# An antibody Fv against a Methylococcus DUF3862 protein

A phenylalanine on one of the target's strands lay among side chains from both antibody chains in the starting complex. Around it, the site offered a hydrophobic patch, a run of polar strand residues, and a helical arginine and tyrosine. The target was a DUF3862 domain-containing protein from Methylococcus, possibly just one domain of it. The structures and binding effects described here, however plausible, were computed rather than measured.

Target sequence: MKQRLRGMTRALLPAALGLILAACENKVTRENYDKLAIGMEYSKVVELLGQPENCQSVVSVKSCVWGKDPKTISVQFMGEKILFYSNTGL

Starting Fv: VH: EVQLVQSGAEVKKPGSSVKVSCKASGGSFRSSANSWVRQAPGQGLEWMGVIILLFDYTNYAQKFQGRVTITADESTSTAYMELSSLRSEDTAVYYCAREGHGGGPNALEYWGQGTLVTVSS VL: NFMLTQPHSVSESPGKTVTISCTRSSGSISGENVQWYQQRPGSAPTTVIYEGSKRASGVPDRFSGSIDSSSNSASLTISGLKTEDEADYYCQSVDLSTLNFVFGGGTKLTVL

Predicted starting complex, target first:
Amino acid sequence: MKQRLRGMTRALLPAALGLILAACENKVTRENYDKLAIGMEYSKVVELLGQPENCQSVVSVKSCVWGKDPKTISVQFMGEKILFYSNTGL
Amino acid sequence: EVQLVQSGAEVKKPGSSVKVSCKASGGSFRSSANSWVRQAPGQGLEWMGVIILLFDYTNYAQKFQGRVTITADESTSTAYMELSSLRSEDTAVYYCAREGHGGGPNALEYWGQGTLVTVSS
Amino acid sequence: NFMLTQPHSVSESPGKTVTISCTRSSGSISGENVQWYQQRPGSAPTTVIYEGSKRASGVPDRFSGSIDSSSNSASLTISGLKTEDEADYYCQSVDLSTLNFVFGGGTKLTVL
């Protein structure tokens, strides 16, 4: 990568940076929300939505939020499985 | 298609208890949110609580805490709501309701026919 | 839990359009999905709108739902009113802090 980038850096680096930004594109979408279900594993939610913006735990319930205002997905987990989920703006 | 069929109307005396059943057909009973909602004559809808068997999870509205018990029997696909220390104000139609797959866990897509419980002295 | 406030009653003529409001008392309504239920006398409620704007199966497209973040409210709009639309209508949301279901007080729609 290091030595090959020298010959291709100007054309590939702009394209690679663009692809990295596109790959980090928001996965907080109606299509992905519709795939959620009670009992789904946390790891599957992360595969689908990426890393959560934040999580807070109270007793046995972990509440996580994906996305930012005005478009978010909220998920409550018990035992690493979806207990409840909702969205805003989708 | 999910159907919810409730037990028949009951007449109860003050201070007694009532247990209403809700038999489900179709859908995934264990992972579904099974809610109970009541409606006093001429009044609005009032959520009482929910059970989700998958988690052994129950959640009761504050108003009914200490008087309501919601249970379920997976082998018969039947949810139960028991309300104790009955008063005349508990005269109402009691509905079971379930979330739907298309509406997610926020919506009560399927409703039972309702069970009239009359509390009279 | 927050409260959901609806008008006690609304009325309108056949063929016209009516809007029923549902205002949330605290916290943002945009953070909560809103459902609408229709209840005819002597019948169980039936879902007409879920997740703010999605129609339940079999519900005519003259029923629509919307969210207004600026007024912290949801609306159920029924166009081309028919006499069979005469019913009680309830909004409902879930309070994410308690996972309690919260119903509005209900609105009686009269079609004159």

Numbering is sequential along each chain and follows no antibody scheme. The phenylalanine, target Phe84, was contacted by heavy-chain Pro105 and Asn106 and by light-chain Val94, Leu96 and Leu99. Heavy-chain Phe55 and Tyr57 covered target Met78 and Leu83, while light-chain Glu51 formed a salt bridge with target Arg30. Each variant was made from the parent sequence, meaning the best design at that point.

## Variant 1

This variant combined heavy-chain I52P and Y57K with light-chain S30Y and E51V. It was predicted to bind far more weakly than the parent sequence.

No reliable pose emerged, so only the old contacts offered clues. Valine could not keep the salt bridge from light-chain Glu51 to target Arg30, and lysine put a charge where heavy-chain Tyr57 had covered hydrophobic side chains. Either may have been costly.

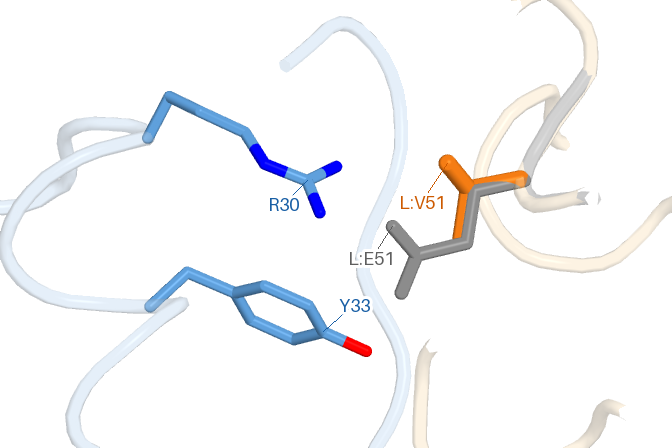
Light-chain E51V overlaid on the parent's pose near target Arg30 and Tyr33, with the old side chain gray, the new one orange and target residues blue. In every panel, a dashed line is a polar contact in that particular model; a bond that most other predictions lack is treated as absent in the text.

## Variant 2

Relative to the parent sequence, heavy-chain F55Y and N106L with light-chain S30Q and V94W made a far poorer predicted binder.

The complex could not be placed with confidence. Heavy-chain Asn106 had hydrogen-bonded to the backbone of target Tyr85, which a leucine side chain cannot do. Tryptophan may also have crowded target Phe84, and heavy-chain Tyr55 added a hydroxyl at a largely nonpolar contact.

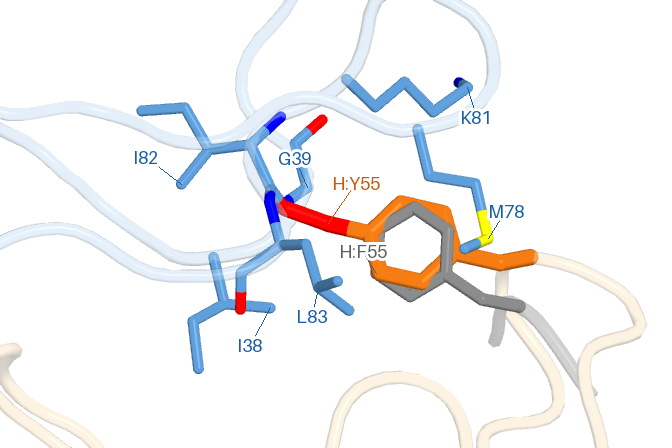
Heavy-chain F55Y beside target Ile38, Met78, Lys81, Ile82 and Leu83.

## Variant 3

Carrying heavy-chain I52Q and light-chain N33Y, K54D and L99T, the Fv was predicted to bind much worse than the parent sequence.

Light-chain Lys54 had sat near the like-charged target Arg30, so aspartate looked sensible, yet the combination gave no dependable pose. Perhaps the bulkier light-chain Tyr33 fitted badly, or threonine could not replace light-chain Leu99 against target Phe84.

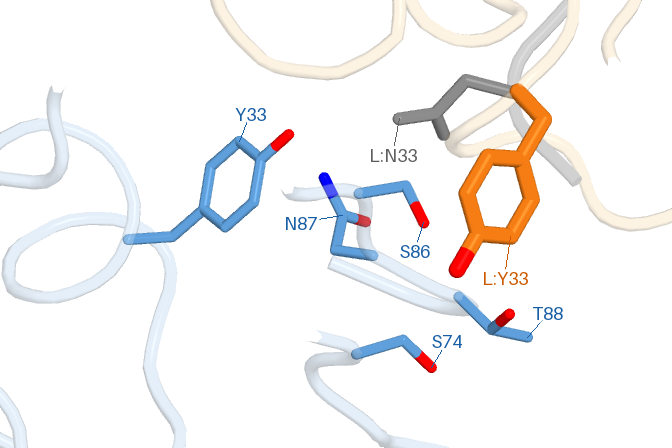
Light-chain N33Y overlaid on the parent's pose near target Tyr33, Ser86 and Asn87.

## Variant 4

Applied to the parent sequence, heavy-chain G104P with light-chain S30E and K54Y favored predicted binding. All three substitutions were carried forward.

In CDR-H3, Gly104 had only grazed target Tyr85, whereas Pro104 rested against target Tyr33. Proline restricts the backbone and sits well on aromatic rings, so it may have steadied the loop. Heavy-chain Gly103 gained a backbone hydrogen bond to target Tyr85 as heavy-chain Asn106 lost its bond to that residue.

In CDR-L2, Tyr54 kept contact with target Arg30 without lysine's positive charge, and hydrogen-bonded to the backbone of target Leu90. Light-chain Glu51 gained packing and a hydrogen bond with target Tyr33, while light-chain Glu30 hardly reached the target. No substitution could be credited alone.

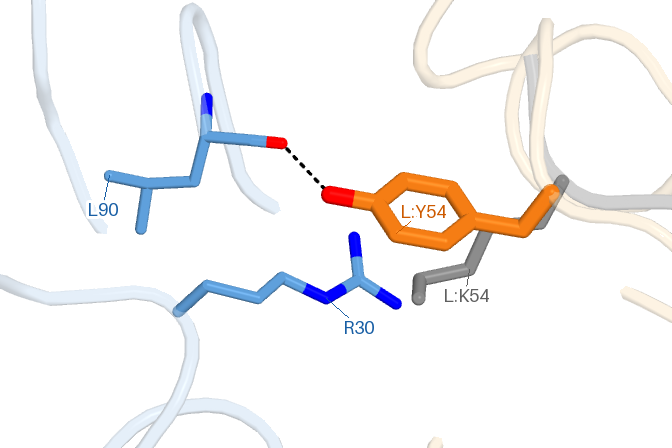
Light-chain K54Y with target Arg30 and Leu90.

## Variant 5

Heavy-chain F55V was evaluated with light-chain E32N and Y54F. The variant was predicted to bind about as strongly as the parent sequence, which was retained.

Heavy-chain Phe55 had spanned target Met78, Lys81, Ile82 and Leu83, of which valine kept only Lys81. Light-chain Asn32 hydrogen-bonded to target Asn87, where glutamate had bonded to the backbone of target Gly89. Light-chain Phe54 lost the bond to target Leu90 but stayed against target Arg30. Unless other changes compensated, the ring seemed to matter more than its hydroxyl.

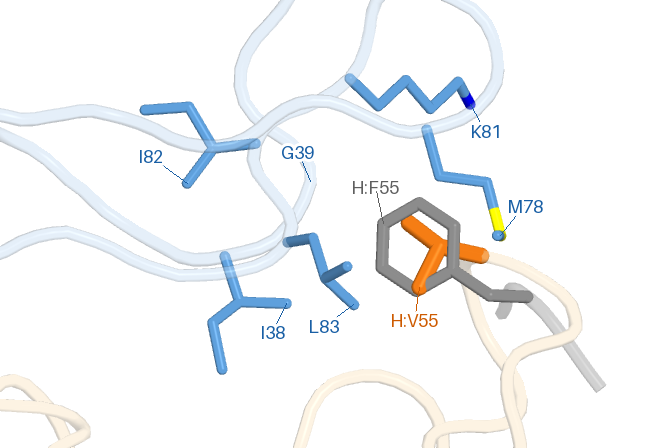
Heavy-chain F55V beside target Met78, Lys81, Ile82 and Leu83.

## Variant 6

Heavy-chain G102L with light-chain Y50N and Y54Q made the Fv a much poorer predicted binder than the parent sequence.

Unlike phenylalanine, light-chain Gln54 held neither target Arg30 nor Leu90. The neighboring framework substitution, Y50N, removed a faint contact with the same arginine, and heavy-chain position 102 had no stable contact before or after. Losing aromatic cover over target Arg30 was a plausible cause.

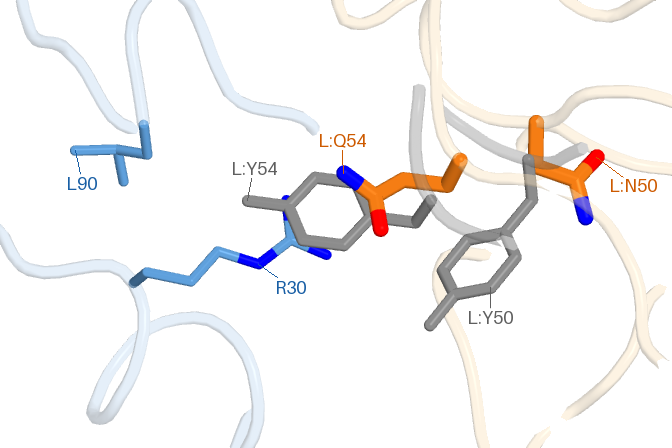
Light-chain Y54Q and Y50N with target Arg30 and Leu90.

## Variant 7

Carrying heavy-chain F55V and G100K and light-chain E32N and N33G, the Fv was predicted to bind better than the parent sequence. It became the new parent, with all four substitutions.

Heavy-chain Val55 kept target Met78 and Lys81 from phenylalanine's wider footprint, and adjacent Leu54 gained contact with target Gly39. Light-chain Asn32 and Gly33 only skimmed the polar strand, and heavy-chain Lys100 made no lasting contact. These contacts did not explain the gain. F55V and E32N had also appeared in the neutral variant 5, so the difference could have come from G100K, N33G or keeping light-chain Tyr54.

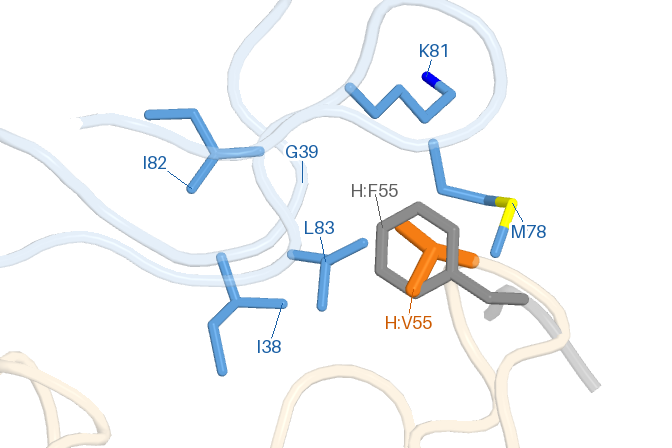
Heavy-chain F55V with target Gly39, Met78, Lys81 and Leu83.

## Variant 8

Applied to the parent sequence, heavy-chain Y57W and P104V with light-chain G31E and L96V strongly disfavored predicted binding.

Heavy-chain Trp57 preserved tyrosine's contacts with target Met78 and Leu83. However, heavy-chain Pro104 had lain against target Tyr33 and Tyr85, and valine merely brushed the former. The shorter light-chain Val96 also lost target Phe84. Poorer packing on these rings probably contributed.

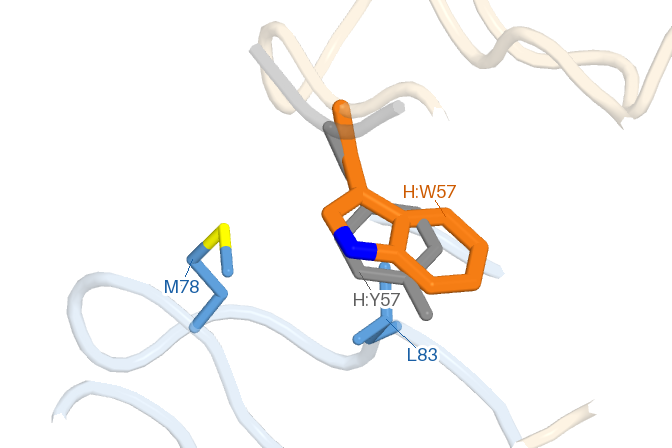
Heavy-chain Y57W with target Met78 and Leu83.

## Variant 9

This variant paired heavy-chain Y57F and E99L with light-chain L96V and L99S. Its computed binding was far weaker than that of the parent sequence.

In CDR-L3, Val96 traded target Phe84 for Gln76, while Ser99 kept target Phe84 but lost Leu83. Both hydrogen-bonded to target Gln76. Elsewhere, heavy-chain Ile52 gained target Phe84 as heavy-chain Asn106 lost it, and light-chain Glu51 released target Tyr33. The new polar bonds apparently did not repay these losses.

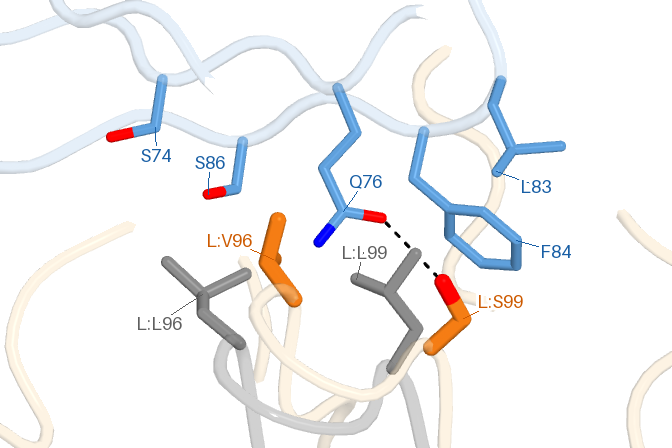
Light-chain L99S and L96V with target Gln76, Leu83 and Phe84.

## Variant 10

Relative to the parent sequence, heavy-chain L54Q with light-chain N32H and Y54R made a poorer predicted binder.

Light-chain Arg54 still lay against target Arg30, but it brought back a like charge and lost the bond to target Leu90. Heavy-chain Gln54 loosened its hold on target Gly39, and some packing on target Tyr33, Ile38 and Phe84 disappeared. New hydrogen bonds to target Tyr85, Ser86 and Thr88 may have softened the decline.

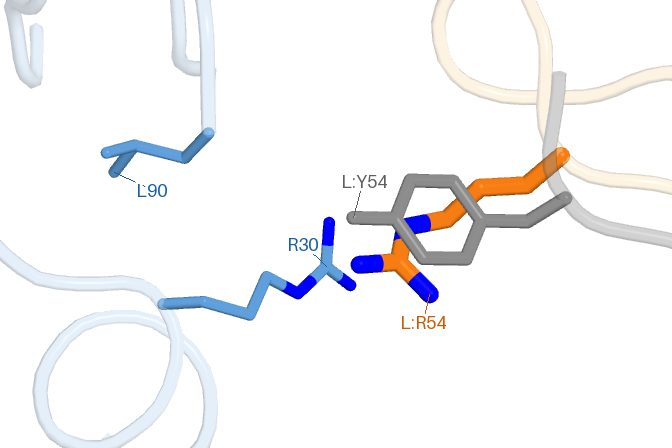
Light-chain Y54R with target Arg30 and Leu90.

## Variant 11

With heavy-chain I52L and light-chain G33V and Y54G, the Fv was expected to bind much worse than the parent sequence.

Lacking a side chain, light-chain Gly54 gave up target Arg30 and Leu90. Heavy-chain Leu52 met target Ile38 more faintly than isoleucine had, and heavy-chain Pro104 left target Tyr33 and Tyr85. These losses likely outweighed the new contact between light-chain Val33 and target Ser86.

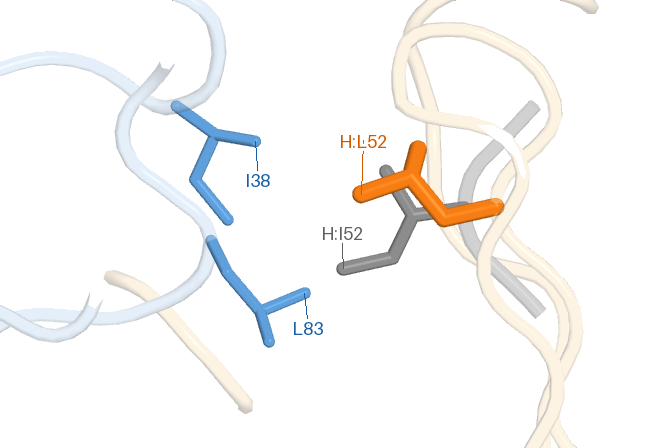
Heavy-chain I52L with target Ile38 and Leu83.

## Variant 12

Introduced into the parent sequence, heavy-chain I52T with light-chain Y54D and F101I strongly disfavored modelled binding.

Light-chain Asp54 formed a salt bridge with target Arg30 in place of tyrosine's packing and its bond to target Leu90. Charged groups must shed water to pair, so this may have been a poor exchange. Heavy-chain Thr52 also eased off target Ile38, heavy-chain Pro104 lost target Tyr33, and light-chain Ile101 no longer grazed target Phe84.

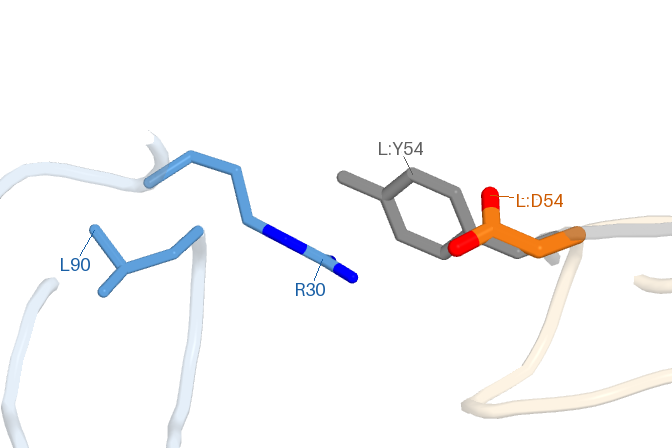
Light-chain Y54D with target Arg30 and Leu90.

## Variant 13

Light-chain G31N, N32G, E51H and L96Y were evaluated together. The variant was predicted to bind far more weakly than the parent sequence.

Its pose was too uncertain to interpret. In the parent, light-chain Glu51 had paired with target Arg30 and hydrogen-bonded to target Tyr33 and Asn87, a network that a mostly neutral histidine would be unlikely to reproduce. Tyrosine may also have been too large to replace light-chain Leu96 beside target Phe84.

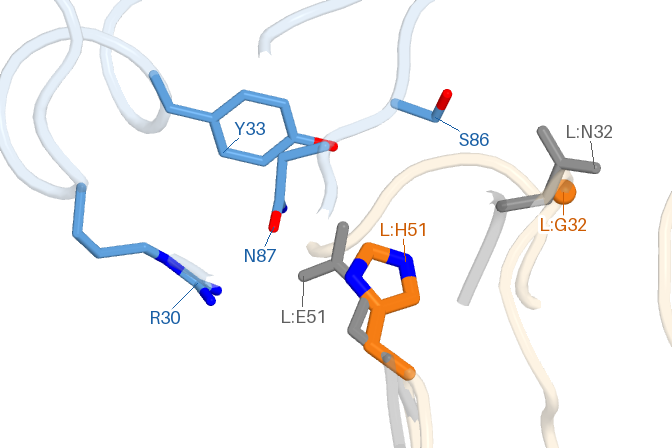
Light-chain E51H and N32G with target Arg30, Tyr33, Ser86 and Asn87.

## Variant 14

Compared with the parent sequence, heavy-chain S31V and P105M with light-chain E30H and L96T gave a much poorer predicted binder.

Heavy-chain Met105 retained proline's partners, target Ile38, Phe84 and Tyr85, but its neighbor Pro104 lost both target tyrosines. This suggested that Pro105 had helped shape CDR-H3. Light-chain Thr96 scarcely reached target Phe84, and light-chain Glu51 lost its bond to target Tyr33, although light-chain His30 added packing on target Thr88.

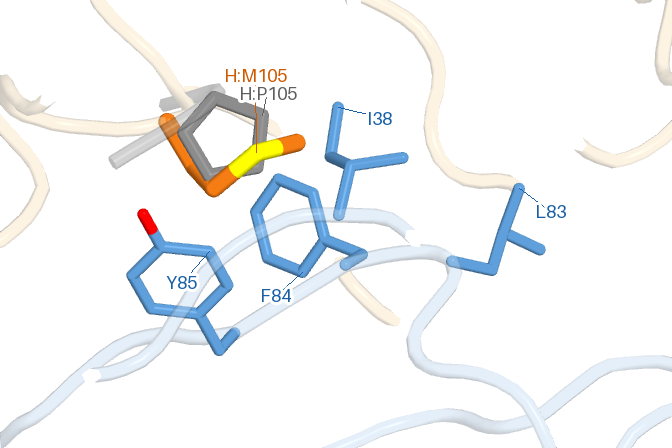
Heavy-chain P105M with target Ile38, Phe84 and Tyr85.

## Variant 15

Carrying heavy-chain S31W and A33I and light-chain N32H, the Fv was predicted to bind far worse than the parent sequence.

Heavy-chain Trp31 and light-chain His32 remained marginal contacts. Heavy-chain Ile33 and light-chain Phe101 both gained packing on target Phe84, yet heavy-chain Pro104 came away from target Tyr33 and Tyr85. The added bulk may have displaced CDR-H3.

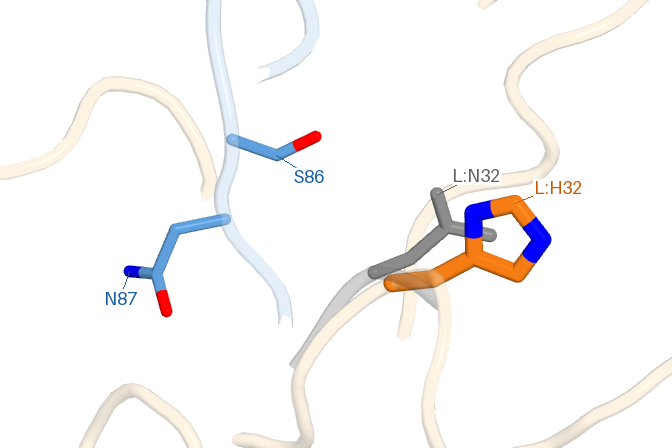
Light-chain N32H with target Ser86 and Asn87.

## Variant 16

Applied to the parent sequence, heavy-chain P105V with light-chain N32Q and Y54D strongly disfavored predicted binding.

Heavy-chain Val105 kept target Ile38 and Phe84 but lost Tyr85, and heavy-chain Pro104 lost target Tyr33. Light-chain Asp54 again exchanged tyrosine's contacts for a salt bridge with target Arg30, while light-chain Glu30 came near the like-charged target Asp69. Any of these changes could have contributed.

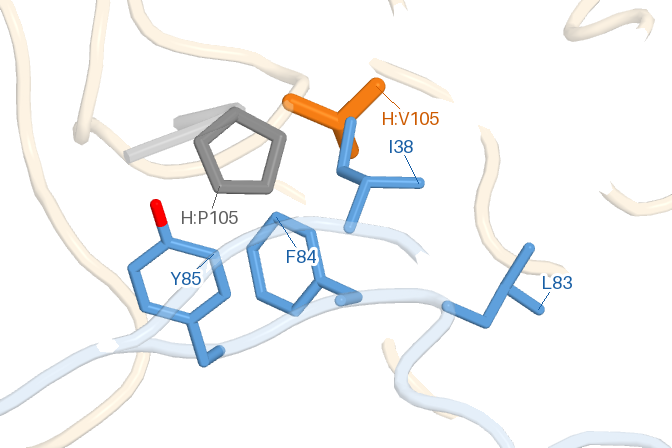
Heavy-chain P105V with target Ile38, Phe84 and Tyr85.

## The final design

Variant 7 was the best overall and was predicted to bind far better than the starting Fv. It carried heavy-chain F55V, G100K and G104P and light-chain S30E, E32N, N33G and K54Y.

Final Fv: VH: EVQLVQSGAEVKKPGSSVKVSCKASGGSFRSSANSWVRQAPGQGLEWMGVIILLVDYTNYAQKFQGRVTITADESTSTAYMELSSLRSEDTAVYYCAREKHGGPPNALEYWGQGTLVTVSS VL: NFMLTQPHSVSESPGKTVTISCTRSSGSIEGNGVQWYQQRPGSAPTTVIYEGSYRASGVPDRFSGSIDSSSNSASLTISGLKTEDEADYYCQSVDLSTLNFVFGGGTKLTVL

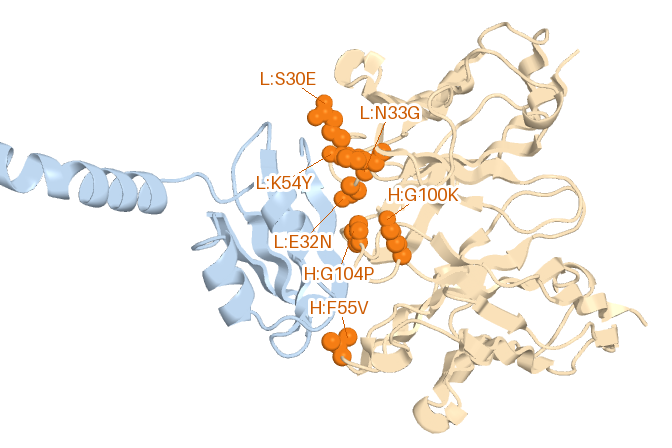
The whole final complex, with the target pale blue, the binder pale orange and side chains that differ from the start as orange spheres.

## What this target wants from a binder

Because substitutions always came in groups, these preferences are inferences. The predictions favored prolines at heavy-chain positions 104 and 105, together covering target Tyr33, Ile38, Phe84 and Tyr85. Every variant that lost the packing between heavy-chain Pro104 and target Tyr33 fared worse, even when the proline itself was unchanged.

At target Arg30, they favored an acidic light-chain Glu51 and an aromatic ring at light-chain position 54. Around target Phe84, they favored the aliphatic light-chain Val94, Leu96 and Leu99, alongside heavy-chain Asn106. In CDR-H2, Ile52 suited target Ile38 and Tyr57 suited target Met78 and Leu83, while valine sufficed at position 55.

The predictions argued against charged or other nonaromatic residues at light-chain position 54, replacing light-chain Glu51, shortening the CDR-L3 leucines, and adding bulk to CDR-H1. New salt bridges and hydrogen bonds did not rescue variants in which CDR-H3 had lost packing on the target's aromatic rings.